The target was a leucine-rich repeat domain-containing protein from Vulcanibacillus modesticaldus. The site lay near the start of its chain, along a short strand, the flanking loops and a small helix.

The target's sequence was: MKNMYRLTNLHLDFNKISDISPLKGLRSLDSLFLNNNQINDVTPLKELSSNLDVLYIWKNPITDYTPLEELEKTIIYK

The starting design, a 73-residue minibinder, was: SDEMEQLSSNLILQAIAEVQEDGEFEVIVRPSPEEGGVEPEVTVVFPEDEEEAEELLERIEERFEELLEEALQ

This is the structural model for those sequences.
Amino acid sequence: MKNMYRLTNLHLDFNKISDISPLKGLRSLDSLFLNNNQINDVTPLKELSSNLDVLYIWKNPITDYTPLEELEKTIIYK
Amino acid sequence: SDEMEQLSSNLILQAIAEVQEDGEFEVIVRPSPEEGGVEPEVTVVFPEDEEEAEELLERIEERFEELLEEALQ
Repeated sequence: MKNMYRLTNLHLDFNKISDISPLKGLRSLDSLFLNNNQINDVTPLKELSSNLDVLYIWKNPITDYTPLEELEKTIIYK
Repeated sequence: SDEMEQLSSNLILQAIAEVQEDGEFEVIVRPSPEEGGVEPEVTVVFPEDEEEAEELLERIEERFEELLEEALQ
């Protein structure tokens, strides 16, 4: 069964999100706004490396930014 | 409460991630406009078809309500 995701722009900024594991598999995303949330674990974002152009993620309690290093083509505002 | 807002925020993301659709769309999530409110405000933008945007929103809201009921049981 083939899943096709067409969600391209996702604005989640200024919420109280702490669990971003559901973002795994949203490989159609071009732009993702996660700033001003309660996110610590950014590991799920590694799977978005193929298509994500821009990520906004400042103002989160992130302690380990190393998973973001796999987003080689992404412009990251942190 | 802060715990309920966090739960709602996490569940609305889960509901959005479960939606599947042909064509390009975007989703905007904002906190409840009411002080003390816990349900996020969701907007779906699907420029090719306004009726499709409404259907996507309904699917997201239905799934969110199911997830919330499960979490509170």

The binder laid its first strand alongside the target's Asn9 to His11, while its first helix covered the stretch from Lys16 to Leu26. All the structures and effects described here came from computation, so they are plausible predictions that nobody has verified. Each step was compared with the baseline, the best design up to that point.

The first step changed the binder's arginine 30 to threonine, and predicted binding trailed that of the baseline. Arg30, on the first strand, had formed a salt bridge with the target's Asp13. The short, neutral threonine only grazed the target's Asn15, and new contacts between binder Glu26 and target His11 apparently did not compensate.

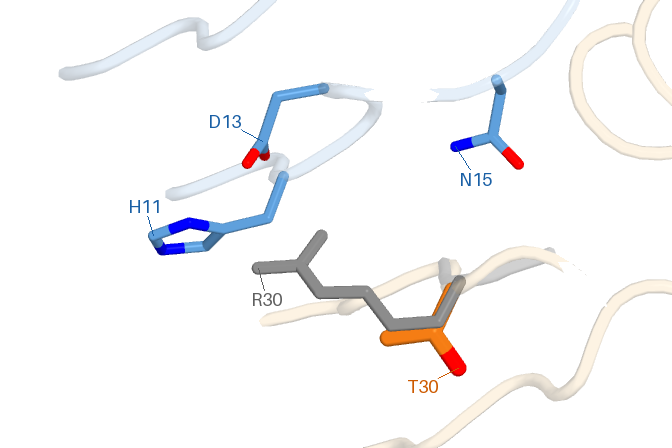
Arginine 30 to threonine beside His11, Asp13 and Asn15, with the old side chain in gray, the new one in orange and target residues in blue. The close-ups each come from a single predicted structure, whose polar contacts are dashed; the description keeps to bonds found in a majority of the models.

Changing leucine 13 to isoleucine, in the first helix, was predicted to leave a much poorer binder. Leucine had nestled against the target's Leu12, Ile20, Pro22 and Leu23. Isoleucine kept those neighbors and added Ile17, so lost contacts were not the explanation. Branching close to the backbone may have suited the helix or this hydrophobic patch badly.

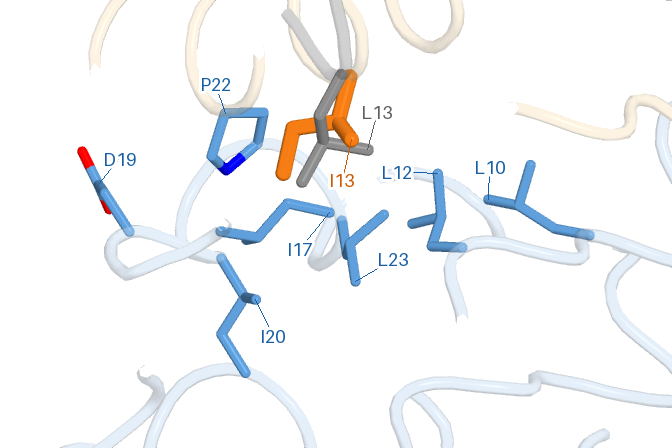
Leucine 13 to isoleucine among the target's Leu12, Ile17, Ile20, Pro22 and Leu23.

With asparagine 10 changed to serine, the modelled complex appeared far less stable than the baseline. From the first helix, asparagine had hydrogen-bonded to the target's Ser18 and to the backbone of Ser18 and Asp19. The variant could not be placed reliably, but the shorter serine probably could not span that network.

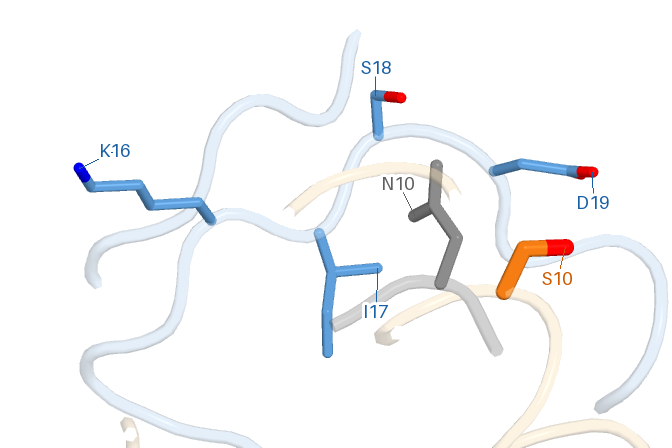
Asparagine 10 to serine near the target's Ser18 and Asp19.

Changing glutamate 5 to proline was expected to make binding about the same. Both residues rested against the target's Lys16. Proline usually disrupts helices, but this one sat near the start of the first helix, where it is more easily accommodated. The baseline stayed as it was.

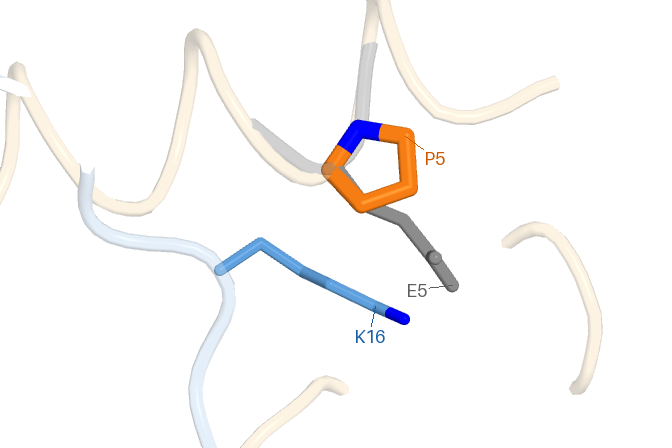
Glutamate 5 to proline next to the target's Lys16.

After arginine 30 to valine, the binder showed a predicted loss in affinity. Like threonine, valine gave up the salt bridge to the target's Asp13 and merely brushed Asn15. A short, uncharged side chain seemed a poor match for this acidic spot.

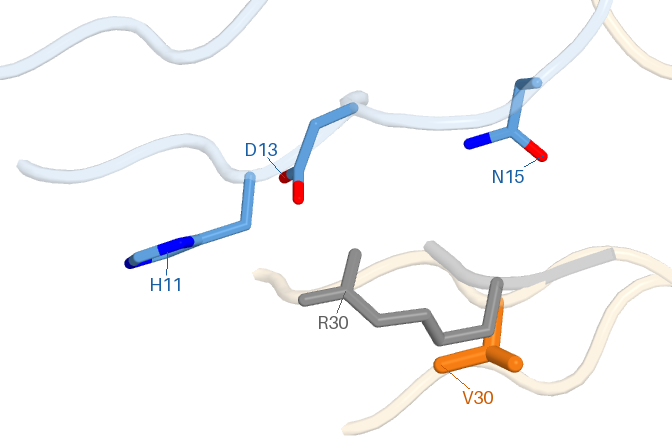
Arginine 30 to valine near the target's His11, Asp13 and Asn15.

Swapped into the baseline, valine 27 to histidine severely impaired modelled binding. Valine had packed against the target's Leu7 and Leu10 while its backbone paired with Asn9 and His11. No trustworthy pose emerged for the variant. A bulky, polar ring was presumably hard to bury in the middle of the paired strands.

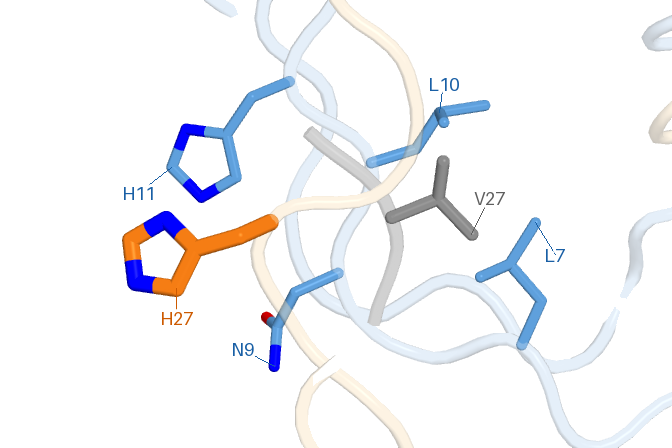
Valine 27 to histidine, overlaid on the earlier pose, with the target's Leu7, Asn9, Leu10 and His11.

The next step combined glutamate 5 to glutamine with aspartate 22 to lysine, and predicted binding fell short of the baseline. Gln5 still leaned on the target's Lys16. In the loop before the binder's strand, Asp22 had skimmed the target's Arg6, whereas lysine lay against Tyr5. Making the binder more positive near two basic residues may have hurt, but neither change could be blamed separately.

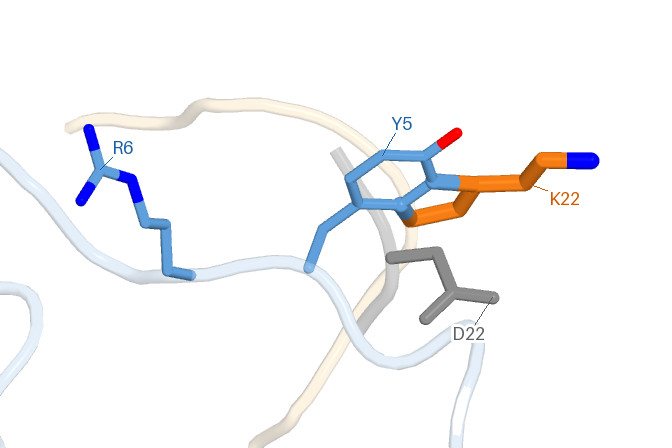
Aspartate 22 to lysine beside the target's Tyr5 and Arg6.

Changing glutamate 52 to alanine was predicted to give a better binder. Neither residue, out on the second helix, made lasting contact with the target. Elsewhere, binder Ile16 met target Leu10, and binder Glu26 hydrogen-bonded to target His11. Those contacts had also appeared in weaker variants, so they hardly explained the gain; alanine may simply have steadied the helix. This design became the baseline.

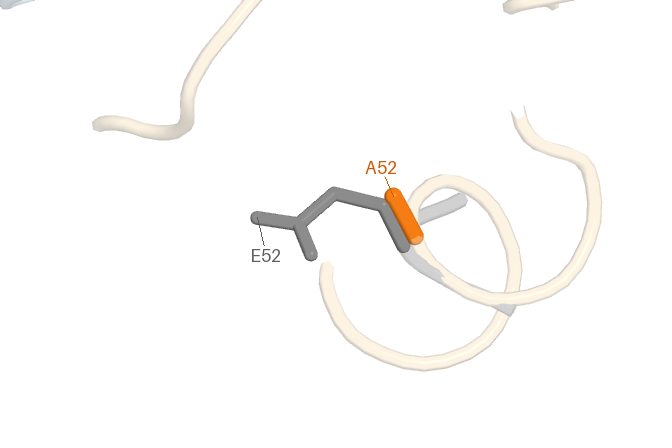
Glutamate 52 to alanine, with no target residue close enough to draw.

Carrying both aspartate 22 to asparagine and proline 31 to lysine, the modelled complex appeared less stable. Asp22 had by now been resting on the target's Tyr5, and asparagine let go. Just past the binder's strand, Lys31 turned proline's faint contacts with target Phe14 and Asn15 into closer packing and a backbone hydrogen bond to Asn15. Losing either aspartate's charge or proline's rigidity could have outweighed that.

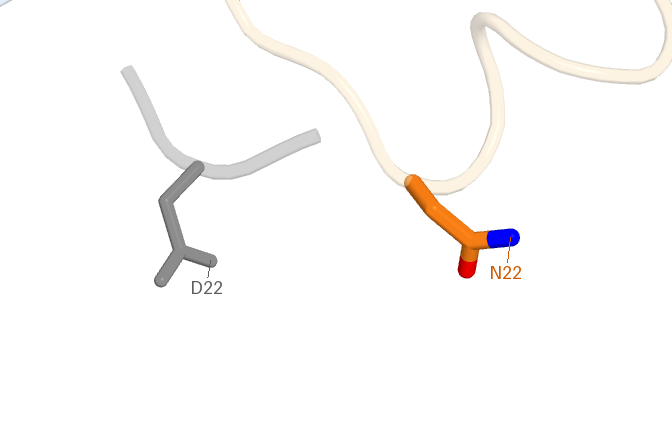
Aspartate 22 to asparagine, with the old binder overlaid on the new pose and no target residue near enough to show.

Changing phenylalanine 25 to tyrosine, on the first strand, was expected to make binding tighter. Both rings lay against the target's Arg6 and Leu7, and both residues made backbone hydrogen bonds to Thr8. The recent Ile16 contact and Glu26 hydrogen bond disappeared. The contacts therefore left the gain unexplained, though a hydroxyl might suit a partly exposed ring beside arginine. Tyr25 joined Ala52 in the baseline.

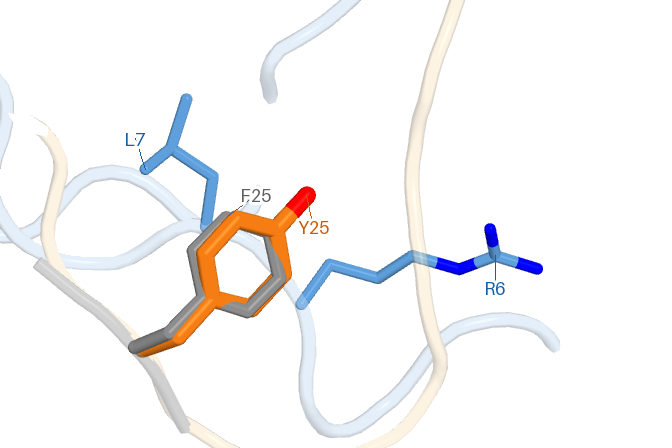
Phenylalanine 25 to tyrosine against the target's Arg6 and Leu7.

After leucine 13 to glutamate together with arginine 30 to asparagine, the binder showed a large predicted loss in affinity. With no dependable pose, the new contacts were unknown. The pair aimed a charge at the target's hydrophobic patch around Leu12 and Leu23 and removed the partner of its Asp13, and either could have contributed.

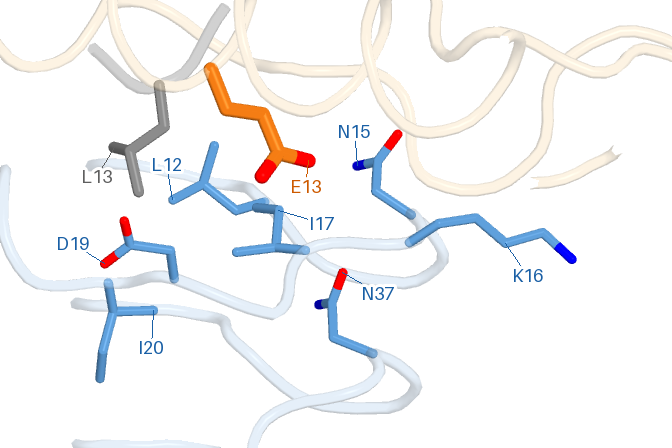
Leucine 13 to glutamate, overlaid on the earlier pose, near the target's Leu12, Ile17, Asp19 and Ile20.

Valine 27 to isoleucine did not appreciably alter modelled binding. Isoleucine preserved the packing on the target's Leu7 and Leu10 and the backbone pairing with Asn9 and His11. Both side chains are branched, hydrophobic and comfortable in strands, and there seemed to be room for the larger one. The baseline kept valine.

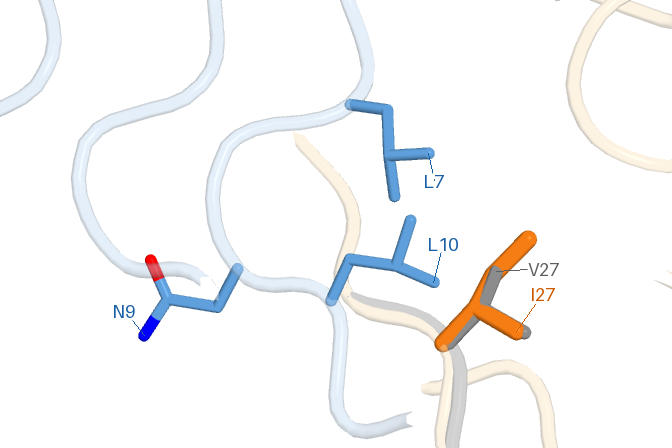
Valine 27 to isoleucine beside the target's Leu7, Asn9 and Leu10.

When glutamate 21 to methionine accompanied valine 27 to isoleucine, predicted binding surpassed that of the baseline. Ile27 again kept valine's contacts. Since it had been neutral alone, the gain pointed to methionine or to the combination. Yet Met21, like glutamate, only grazed the target's Tyr5 and Arg6 from the binder's loop, and binder Gly23 lost a backbone bond to Arg6, so the contacts offered no clear reason. Both changes were carried forward.

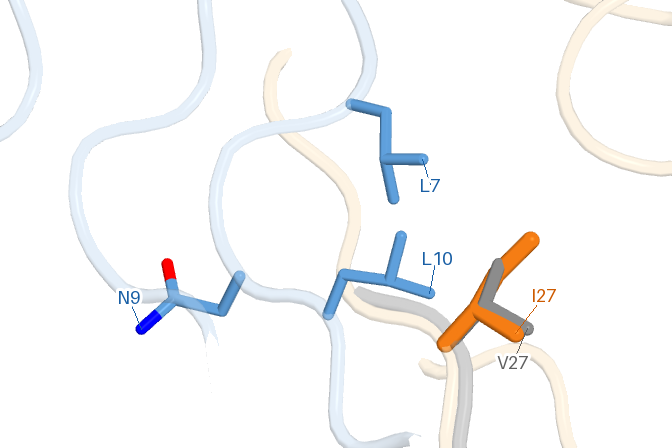
Valine 27 to isoleucine with the target's Leu7, Asn9 and Leu10.

Changing tyrosine 25 to valine was predicted to leave a far poorer binder. Valine still touched the target's Leu7 and bonded to Thr8, and it even paired with the backbone of Arg6. However, it no longer packed against Arg6, which suggested that backbone bonds could not replace a broad aromatic ring.

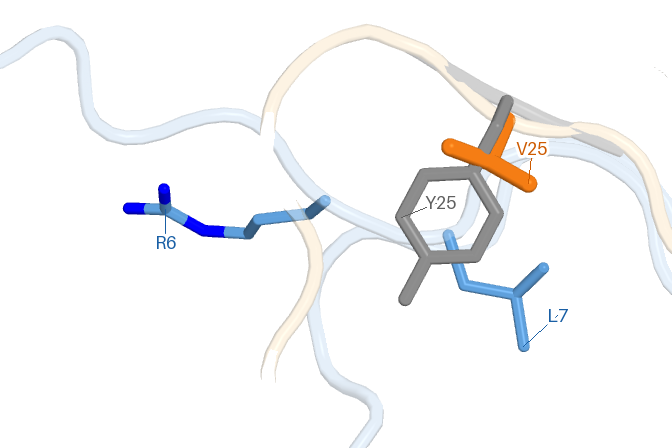
Tyrosine 25 to valine near the target's Arg6 and Leu7.

With glutamate 26 changed to lysine, the modelled complex appeared about as stable as the baseline. Either long side chain lay across the target's Asn9 and His11, so the sign of the charge seemed to matter little at this strand position. Glutamate remained.

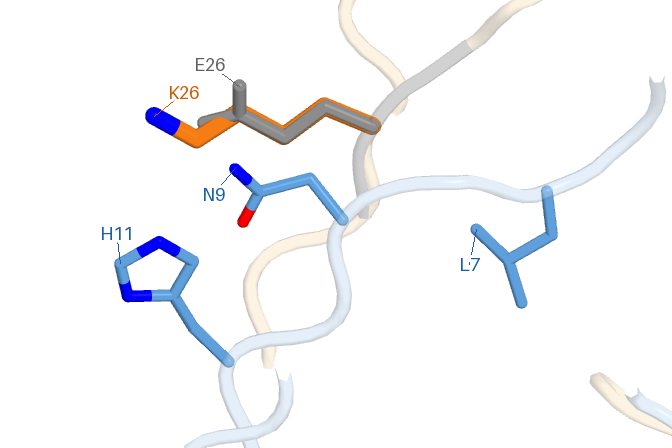
Glutamate 26 to lysine beside the target's Asn9 and His11.

Changing arginine 30 to lysine was expected to make little difference to binding. Lysine lost the salt bridge to the target's Asp13 and only brushed Asn15, just as threonine and valine had. That it fared better suggested that a long, positive side chain nearby could suffice without a direct bridge. Arginine was retained.

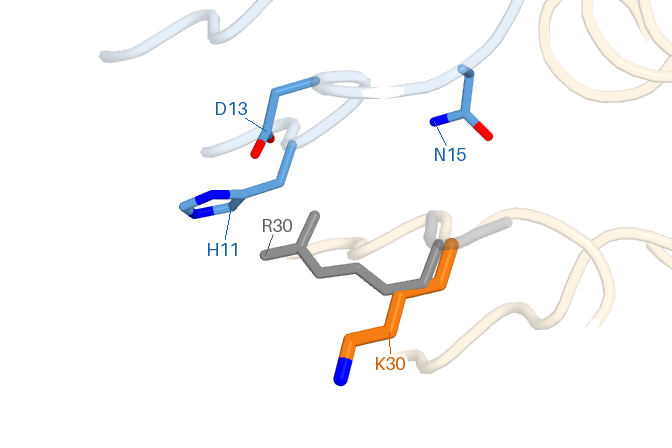
Arginine 30 to lysine near the target's His11, Asp13 and Asn15.

After glutamate 5 to leucine plus arginine 30 to lysine, predicted affinity was roughly level with the baseline. Leucine took over the packing on the target's Lys16, and Lys30 behaved as before. Binder Asp2 also lost its salt bridge to Lys16 at no evident cost, so this end of the helix looked forgiving. Neither change was kept.

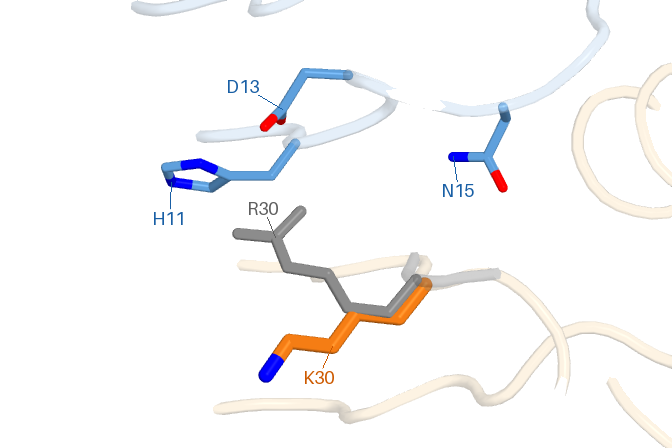
Arginine 30 to lysine with the target's His11, Asp13 and Asn15.

Returning tyrosine 25 to phenylalanine impaired modelled binding. This time phenylalanine held backbone bonds to the target's Arg6 and Thr8 but lost the packing on Arg6 and Leu7. Added contacts from the binder's neighboring loop apparently did not make up for it. The result agreed with the earlier preference for tyrosine.

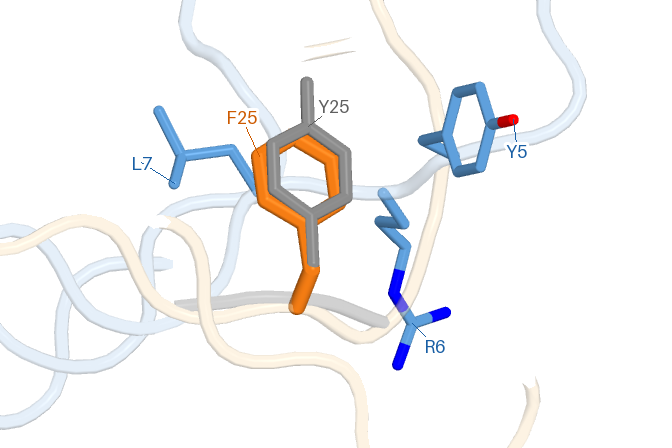
Tyrosine 25 to phenylalanine beside the target's Tyr5, Arg6 and Leu7.

Another step paired serine 9 to tryptophan with leucine 13 to valine, and predicted binding lagged far behind the baseline. In the first helix, Ser9 had hydrogen-bonded to the backbone of the target's Lys16 and packed on Lys16 and Ile17; tryptophan touched only Ile17. Val13 kept the target's Pro22 and Leu23 but lost Leu12 and Ile20. Enlarging one residue while shrinking another probably unseated the helix, though their shares could not be separated.

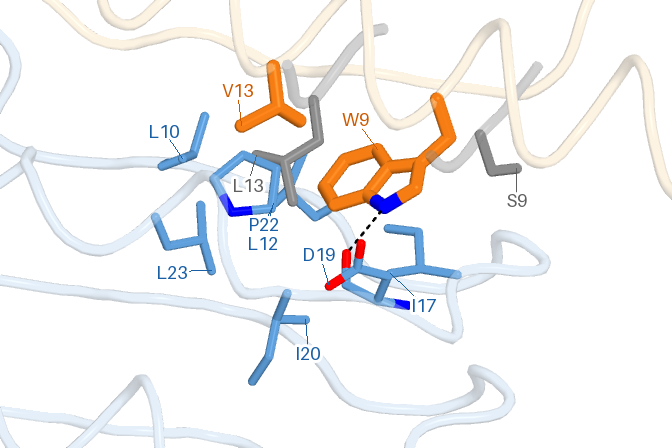
Serine 9 to tryptophan and leucine 13 to valine near the target's Leu12, Ile17, Ile20, Pro22 and Leu23.

The best design overall carried glutamate 21 to methionine, phenylalanine 25 to tyrosine, valine 27 to isoleucine and glutamate 52 to alanine. It was predicted to bind far better than the starting design, with a confidently modelled interface.

Its sequence was: SDEMEQLSSNLILQAIAEVQMDGEYEIIVRPSPEEGGVEPEVTVVFPEDEEAAEELLERIEERFEELLEEALQ

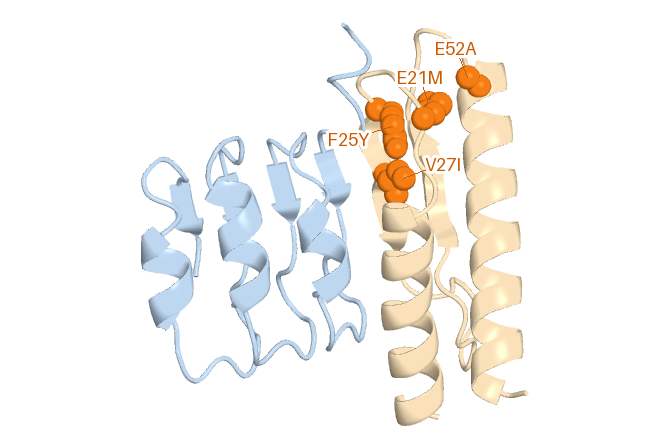
The whole final complex, with the target in pale blue, the binder in pale orange and side chains that differ from the start as orange spheres.

What did this target want from a binder? The predictions favored a strand paired with the target's own, carrying tyrosine at 25 against target Arg6 and Leu7, valine or isoleucine at 27 against Leu7 and Leu10, and arginine or lysine at 30 near Asp13. On the binder's helix, they favored leucine at 13 for the hydrophobic patch and asparagine at 10 for hydrogen bonds to target Ser18 and Asp19. More tentatively, they supported keeping the binder's Ser9, Asp22 and Pro31, which were changed only in pairs. Met21, alongside Ile27, and Ala52 were favored for less obvious reasons, while positions 5 and 26 tolerated variety. The predictions argued against short side chains at 10, 25 and 30, a polar ring at 27, and any of the tested replacements for leucine at 13, even isoleucine.